The surface of the bacterial UPF0102 protein GXX51_04460 poses a problem of mixed chemistry. A helix carries arginines beside aliphatic side chains, and next to it lies a strand with both backbone polar groups and an aromatic ring. A binder, here a nanobody, has to cover the nonpolar parts without leaving charges or hydrogen-bonding groups stranded. Every structure and outcome below is computed, with a score for the predicted interface standing in for any experiment.

Target sequence: MTASSKNLGAQGEELAARYLSACGYVILERNYRSPGGEIDIIAQDGAATCFIEVKTRRSLAYGQPGEHITREKRRRIIRSAISYLSKRGAAAATRACRFDVVYVIFDGATPGDEPRIELVRNAFTL

Starting nanobody: QVQLVEYGGGSVQAGGYLRLSCVASGSISSIVAMGWYRQAPGKERELVASILDDDETMYADSVKGRFTISRDNAKNTVYLQMNSLKPEDTAVYYCAAFRFGGDLRIYWGQGTQVTVSS

Predicted complex (target, then binder):
């Protein structure tokens, strides 16, 4: 396992969290793990609890922002969200929830070699 | 609104079995998953088993091989078959439904007591 590969992913998640905070999100959890999988960031955006996947790329050649989430990834995200909500909701309370994706792109196309960050709200629905 | 009613709780000796059922009514067309949770005294509510709308199931490690979740879509009912029961399975068991109609919401049943004696 190389340090640069781990550092890029960790750097991407940190940048995504800062970007989301600048957009008014309140970060609730990072790297949430459950038997059904994991969620990179869980945050509040107004009344909605947002389950957020961070995609870090060195190039747009790996994929375009807005790529469809595979059925398997969608299944894992839904299961992890269900796990998270059940721990928080002991009563019959309901919560508005949303699934977002943040792309962090290190492709050198941005002035000053800053990564490009794109937030896709409501990246999928059922 | 989704309403959930649990049936089948009770007392049984260790090694015995019980079958729980949960009948869903109301706005059920957008339910994407249903599951069984349990809460023992002084402990947090924990997932026991869940079943997604594509019939994929998941189980807590503590119940794998002993419990089976299933559903009957015609009756809007989810079942939990509990075999080889142990005293540590003693808890209030709750049915949960996860509805996704633009946002994800959890609905809980009232709970049914399961008591397993030594």
């Amino acid at each position: 396992m190389t340090a640069s590969s781990k550092n890029l992913g960790a750097q991407g998640e940190e940048l995504a969290a800062r970007y989301l905070s600048a957009c008014g999100y309140v970060i609730l959890e990072r790297n949430y793990r459950s038997p059904g999988g994991e969620i990179d960031i869980i945050a509040q955006d107004g009344a909605a609890t947002c389950f957020i996947e961070v995609k870090t790329r060195r190039s747009l050649a790996y994929g375009q922002p807005g790529e469809h989430i595979t059925r398997e990834k969608r299944r894992r995200i839904i299961r992890s969200a269900i796990s998270y909500l059940s721990k928080r909701g002991a009563a019959a309370a309901t919560r508005a929830c949303r699934f977002d994706v943040v792309y962090v792109i290190f492709d050198g196309a941005t002035p000053g070699d800053e990564p490009r960050i794109e937030l896709v709200r409501n990246a999928f629905t059922l | 609104q989704v309403q959930l009613v649990e049936y089948g709780g009770g007392s049984v000796q260790a090694g015995g079995y019980l079958r729980l059922s949960c009948v869903a009514s109301g706005s059920i067309s957008s339910i994407v998953a249903m599951g069984w949770y349990r809460q023992a005294p002084g402990k947090e509510r924990e997932l026991v088993a869940s079943i997604l709308d594509d019939d994929e199931t998941m189980y807590a490690d503590s119940v794998k091989g002993r419990f089976t979740i299933s559903r009957d879509n015609a009756k809007n009912t989810v079942y939990l078959q509990m075999n080889s029961l142990k005293p540590e399975d003693t808890a209030v068991y709750y049915c949960a439904a996860f509805r996704f109609g633009g946002d994800l919401r959890i609905y809980w049943g009232q709970g049914t007591q399961v008591t397993v004696s030594s």

Numbering runs sequentially along each chain rather than by an antibody scheme. At the outset, the nanobody's CDR2 faces target Arg75 and Arg79, CDR3 extends from target Ile82 to Cys97 and Phe99, and the framework meets target Ser86 and Ala91. Each step mutates the running best and is compared with it.

The run opens with Ser29 to Phe in CDR1 and Leu52 to Phe in CDR2, and the design ranks far higher. Residue 29 has no steady target contact in either form. Leu52 lies against target Arg75 and Arg79, whereas Phe52, in a shifted pose, covers Arg79 and Ile82, and binder Asp53 and Asp54 gain salt bridges to Arg75 and Arg79, respectively. A flat ring suits both an arginine and an aliphatic neighbour, making Phe52 the likelier contributor, though it is not tested alone here. Both mutations carry forward.

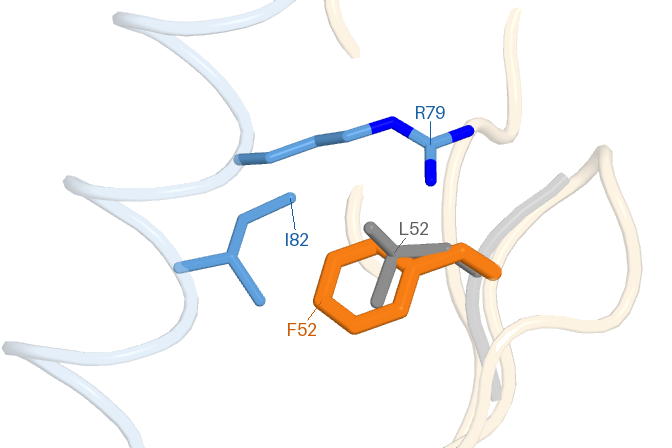
Leu52 to Phe beside target Arg79 and Ile82, with the old binder laid onto the new pose; in the close-ups the old side chain is gray, the new one orange and target residues blue. Each close-up shows one of several predicted models, with close polar atoms joined by dashes; a bond that most other predictions lack is treated as absent in the text.

With Phe52 to Asp and, in CDR3, Phe98 to Leu, predicted affinity falls sharply. Both rings rest on target Ile82 in the running best, and the variant has no reliable pose. Stripping cover from that isoleucine may cost more than an acid near target Arg79 could repay.

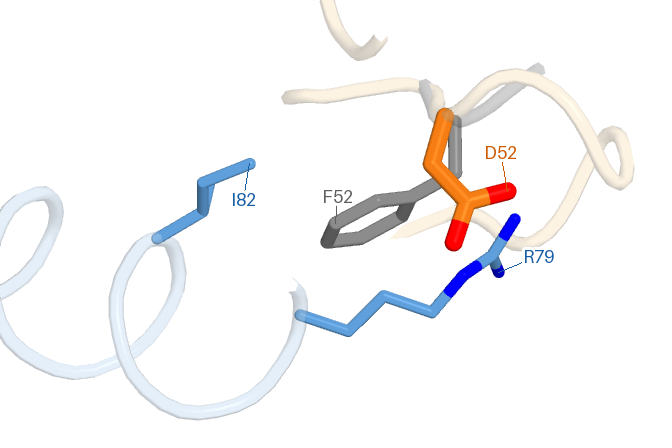
Phe52 to Asp near target Arg79 and Ile82, with the variant laid onto the earlier pose.

Asp103 to Ser with Leu104 to Pro, both in CDR3, ranks far worse. Asp103 only grazes target Cys97, but Leu104 forms a main-chain hydrogen bond with it and leans on target Phe99. The variant cannot be placed with confidence. Proline lacks an amide hydrogen and restricts the backbone, which could spoil this pairing with the strand.

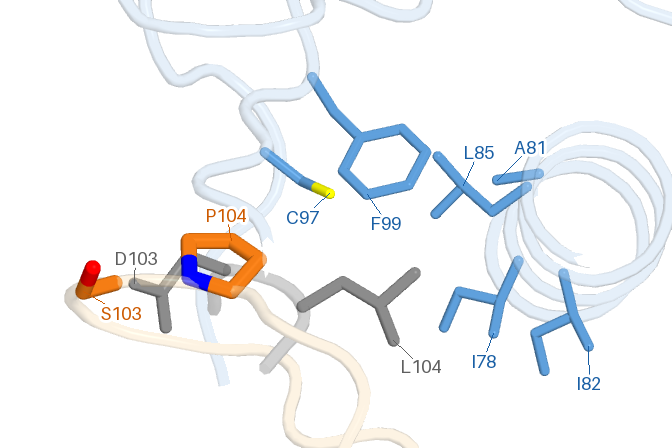
Leu104 to Pro and Asp103 to Ser, with target Leu85, Cys97 and Phe99.

Phe98 to Val with Phe100 to Trp, again in CDR3, is predicted to be severely damaging. Val98 keeps target Ile82 and adds Ile78. Trp100 retains target Ile78 and Phe124 but trades Phe99 for Arg74 and Leu126. The pose moves, and framework Tyr37 and Leu47 lose target Ser86, so the new contacts seem to come at the expense of the overall fit.

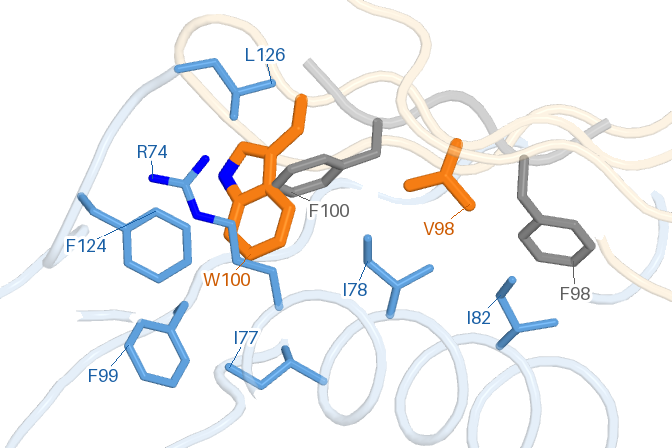
Phe100 to Trp and Phe98 to Val among target Arg74, Ile78, Ile82, Phe99 and Phe124.

The next step, Ala33 to Ile in CDR1 with Leu104 to Glu, ranks lower. Ile33 presses on target Ile82, which alanine only brushes, but the pose shifts and Phe52 leaves that residue. Glu104 preserves the backbone bond to target Cys97 while losing Phe99, suggesting that a carboxylate is a poor match for this nonpolar spot.

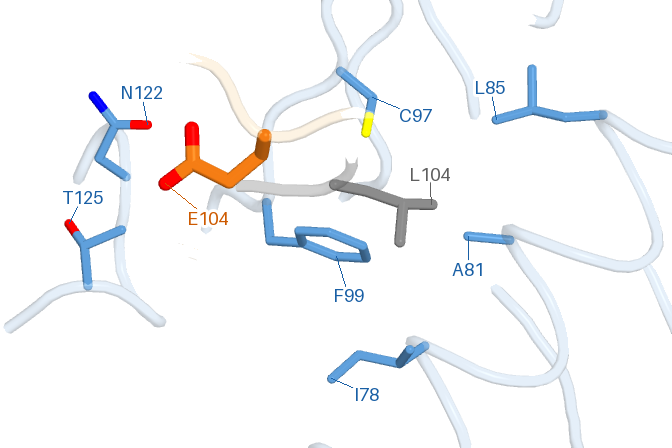
Leu104 to Glu near target Leu85, Cys97 and Phe99.

Gly101 to Val and Gly102 to Arg give a design that is superior by the score. Residue 101 goes from no steady contact to skimming target Phe124 and Leu126, and residue 102 stays peripheral, now near target Asn122 and Phe124. Such light contacts hardly explain the gain, though replacing glycines may stiffen CDR3. This becomes the running best.

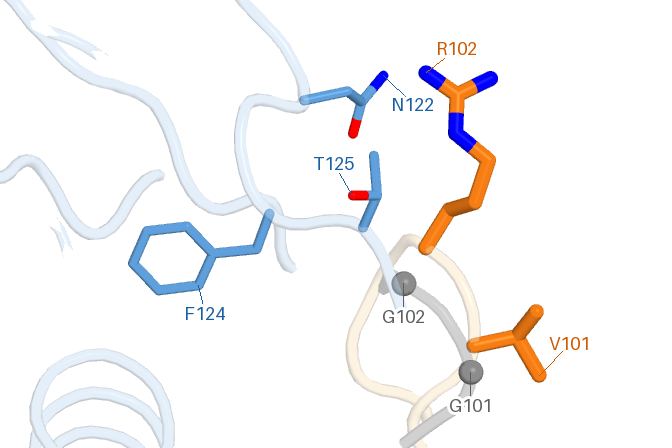
Gly102 to Arg and Gly101 to Val beside target Asn122, Phe124 and Thr125.

Predicted affinity drops steeply with Asp53 to Asn in CDR2 and Leu104 to Asp, and no dependable pose emerges. The first mutation removes a charge paired with target Arg75, and the second puts a charge where leucine meets target Phe99. Either could be responsible.

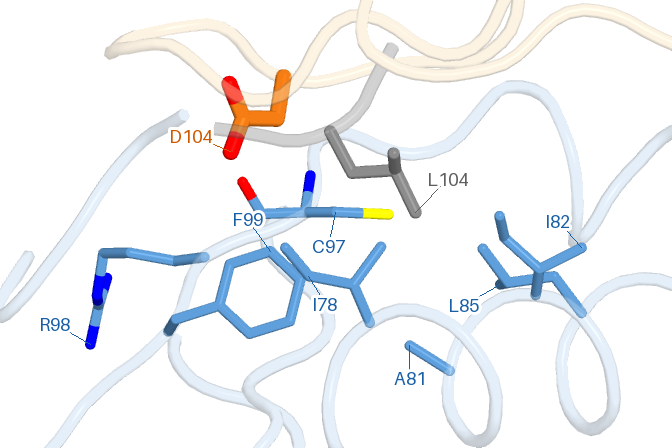
Leu104 to Asp with target Ile78, Leu85, Cys97 and Phe99.

Phe52 to Leu with Asp103 to Ser is greatly inferior by the score. Ser103 remains marginal to the interface, while Leu52 moves from target Arg79 and Ile82 to Arg75 and Ile78. In the altered pose, the binder loses Asp53's salt bridge and Tyr37's hydrogen bond to target Ser86. This echoes the first step and points to residue 52 helping to set the binder's position.

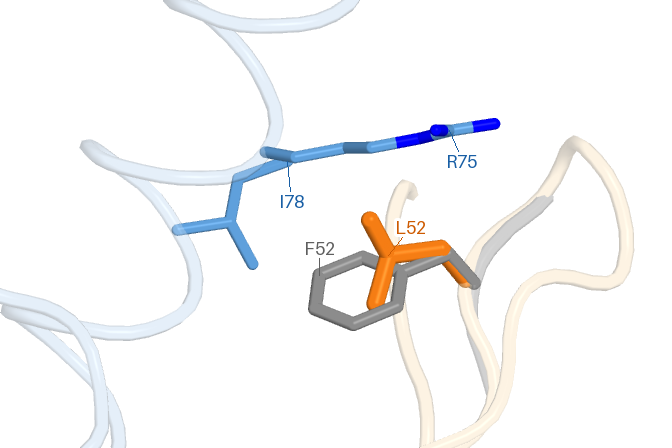
Phe52 to Leu beside target Arg75 and Ile78, with the old binder laid onto the new pose.

Phe100 to Val with Asp103 to Ile ranks much lower. Ile103 gains a contact with target Arg98, but Val100 reaches only target Ile78, giving up Phe99 and Phe124. The lost aromatic packing is the more plausible cause.

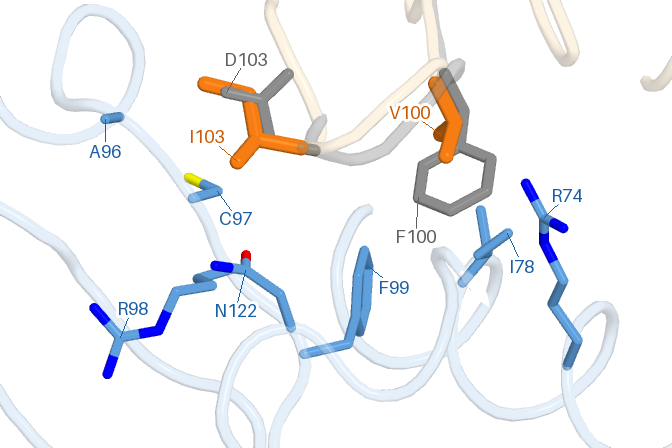
Phe100 to Val and Asp103 to Ile, with target Ile78, Cys97, Arg98 and Phe99.

For Met58 to Leu in CDR2 and Ile106 to Met in CDR3, predicted affinity falls. Ile106 scarcely meets target Leu85, whereas methionine settles against Leu85, Ala92 and Ala93. However, residue 58 loses target Ser83 and binder Leu47 loses Ser86, which may outweigh that gain.

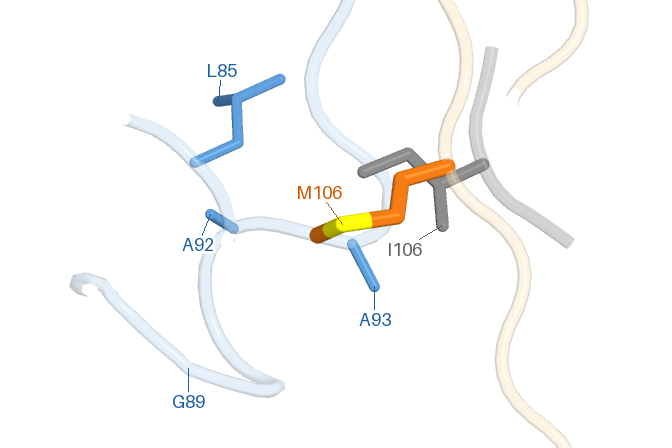
Ile106 to Met near target Leu85, Ala92 and Ala93.

Phe52 to Tyr with Phe98 to Leu ranks far worse, and the pose becomes uncertain. Tyrosine adds only a hydroxyl to the ring covering target Arg79 and Ile82. Since Leu98 also accompanied Asp52, losing the Phe98 ring from target Ile82 could account for both results.

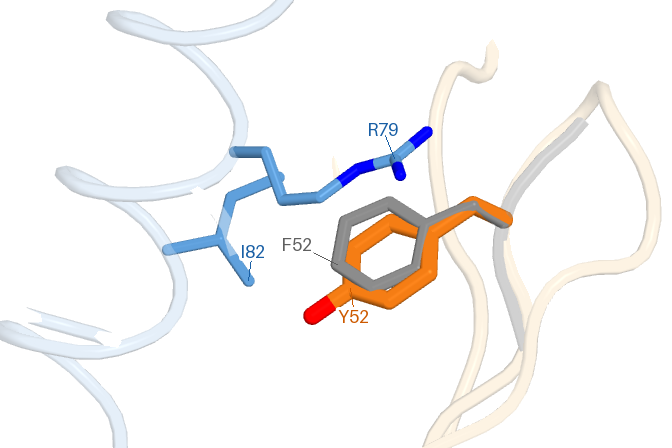
Phe52 to Tyr near target Arg79 and Ile82, with the variant laid onto the earlier pose.

The pairing of Met58 to Ile and Ile106 to Pro is predicted to be damaging. Pro106 finds target Ala93, Thr94 and Arg95, yet the contacts with target Ser83 and Ser86 disappear again. Methionine's long, unbranched chain may reach the helix where branched ones cannot.

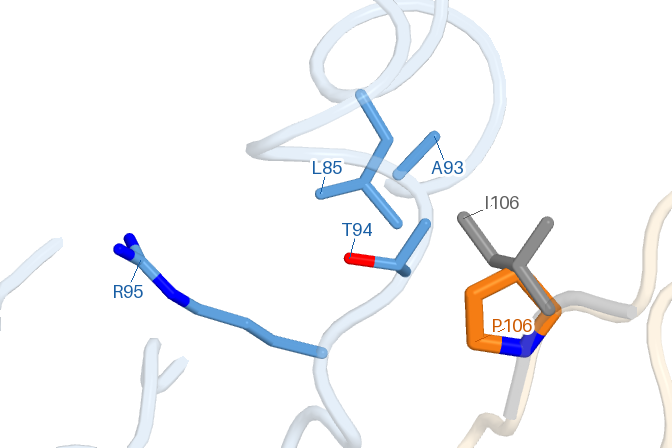
Ile106 to Pro with target Leu85, Ala93, Thr94 and Arg95.

Phe52 to Ala and Met58 to Thr lower predicted affinity greatly. Ala52 loses target Ile82 and only grazes Arg79, and Thr58 no longer holds target Ser83. Shortening both side chains presumably leaves CDR2 poorly packed against the helix.

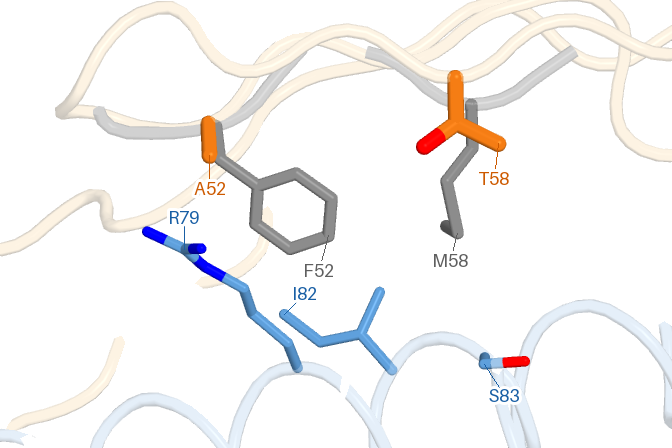
Phe52 to Ala and Met58 to Thr opposite target Arg79, Ile82 and Ser83.

Phe98 to Pro with Phe100 to Tyr ranks far lower and yields no trustworthy pose. The original rings cover target Ile82 and the cluster of Ile78, Phe99 and Phe124. Proline may distort CDR3, and a hydroxyl may be awkward in that cluster, but the effects cannot be separated.

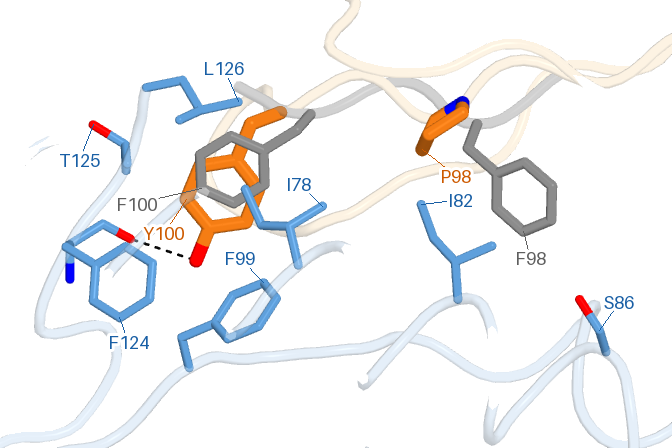
Phe100 to Tyr and Phe98 to Pro with target Ile78, Ile82, Phe99 and Phe124.

Phe52 to Ile with Asp103 to Phe is predicted to be tolerated, ranking about level. The pose shifts, but Ile52 keeps target Arg79 and Ile82 and adds Ile78, while Phe103 lies against target Ala96. Binder Tyr37 swaps its hydrogen bond from target Ser86 to the Ile82 backbone. A ring at 52 thus seems dispensable if the same residues stay covered, although Phe103 may be compensating. The running best is unchanged.

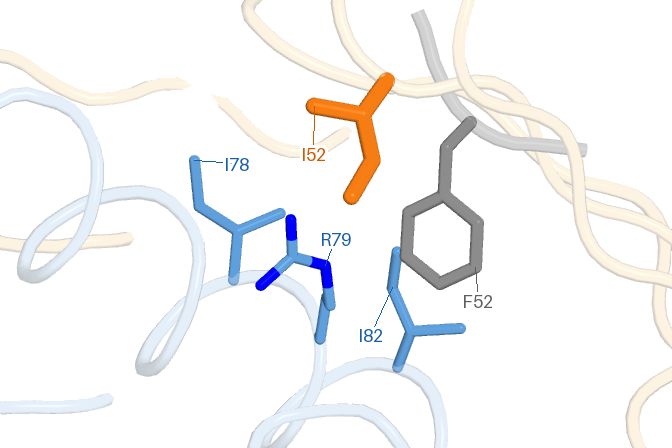
Phe52 to Ile against target Ile78, Arg79 and Ile82.

With Phe98 to Val and Leu104 to Phe, the design ranks much worse. Phe104 keeps the bond to target Cys97 and the contact with Phe99, and both new residues reach target Ile78. Yet the binder shifts, losing Asp53's salt bridge and Tyr37's hydrogen bond to target Ser86. Both Val98 variants change pose, hinting that the larger Phe98 helps seat the binder.

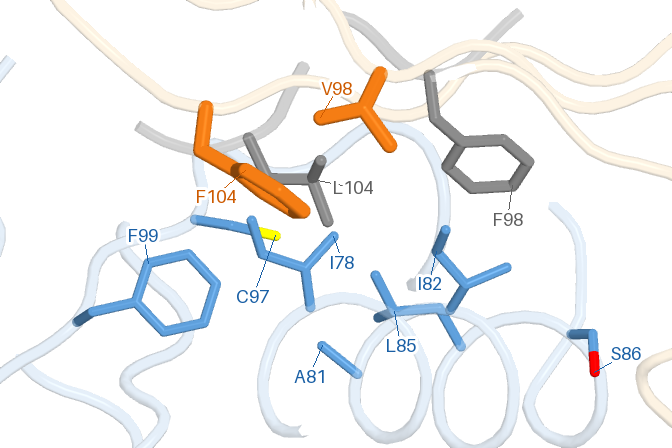
Leu104 to Phe and Phe98 to Val among target Ile78, Ile82, Cys97 and Phe99.

Ala33 to Pro with Asp53 to Glu is far inferior by the score, and its placement is unresolved. Glutamate keeps the charge that pairs with target Arg75, so its extra length may matter, or proline may disturb CDR1 beside target Ile82.

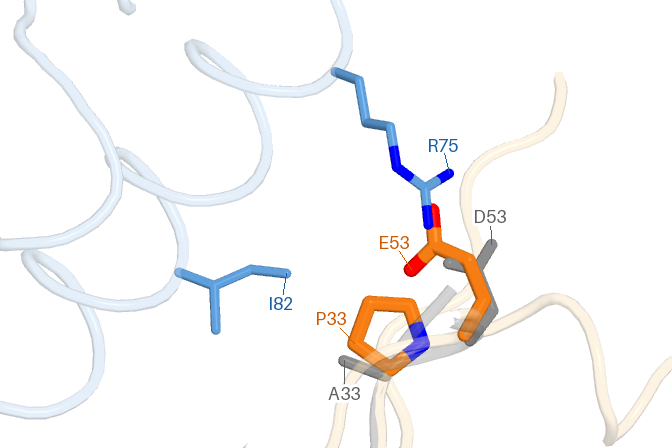
Asp53 to Glu and Ala33 to Pro near target Arg75 and Ile82, with the variant laid onto the earlier pose.

Glu56 to Arg in CDR2 with Asp103 to Leu is predicted to be advantageous. Leu103 lies along target Arg98, where aspartate only brushed Cys97. Arg56 still rests on target Arg79 but brings a like charge close, so electrostatics there do not explain the gain. Framework Glu44 newly meets target Arg88 and Gly89, and binder Arg45 forms a backbone hydrogen bond with Gly89. These additions may offset the repulsion, and both mutations are kept.

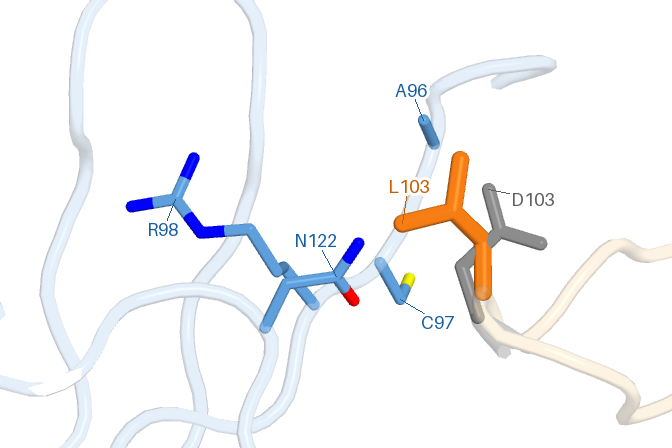
Asp103 to Leu beside target Ala96, Cys97 and Arg98.

That design is the overall best, ranking far above the start with a confidently predicted interface. It carries Phe29, Phe52, Arg56, Val101, Arg102 and Leu103.

Final nanobody: QVQLVEYGGGSVQAGGYLRLSCVASGSIFSIVAMGWYRQAPGKERELVASIFDDDRTMYADSVKGRFTISRDNAKNTVYLQMNSLKPEDTAVYYCAAFRFVRLLRIYWGQGTQVTVSS

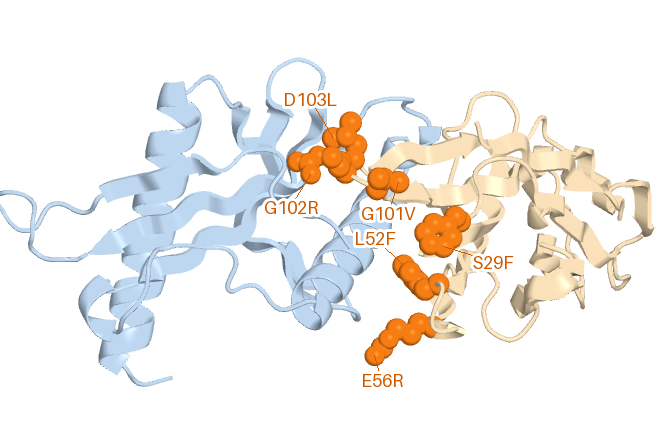
The final complex, with the target pale blue, the binder pale orange and side chains that differ from the start as orange spheres.

For this target, the predictions favor nonpolar cover over the helix, with acids at its arginines. Binder Phe52 should span target Arg79 and Ile82, with isoleucine a possible alternative, supported by Phe98 on Ile82 and Met58 on Ser83. Binder Asp53 and Asp54 supply the salt bridges to target Arg75 and Arg79. Toward the strand, the models prefer binder Phe100 against target Ile78, Phe99 and Phe124, and binder Leu104 pairing with the Cys97 backbone while touching Phe99. Binder positions 101 to 103 leave more room for change, and the framework adds contacts from target Ser86 to Ala92.

Because mutations come in pairs, individual assignments remain inferences. The predictions nevertheless argue against shrinking binder residues 98 or 100, placing a small side chain at 52, branching residue 58, or putting an acid or proline at 104. New contacts tend not to pay when they displace those already seating the nanobody on the helix.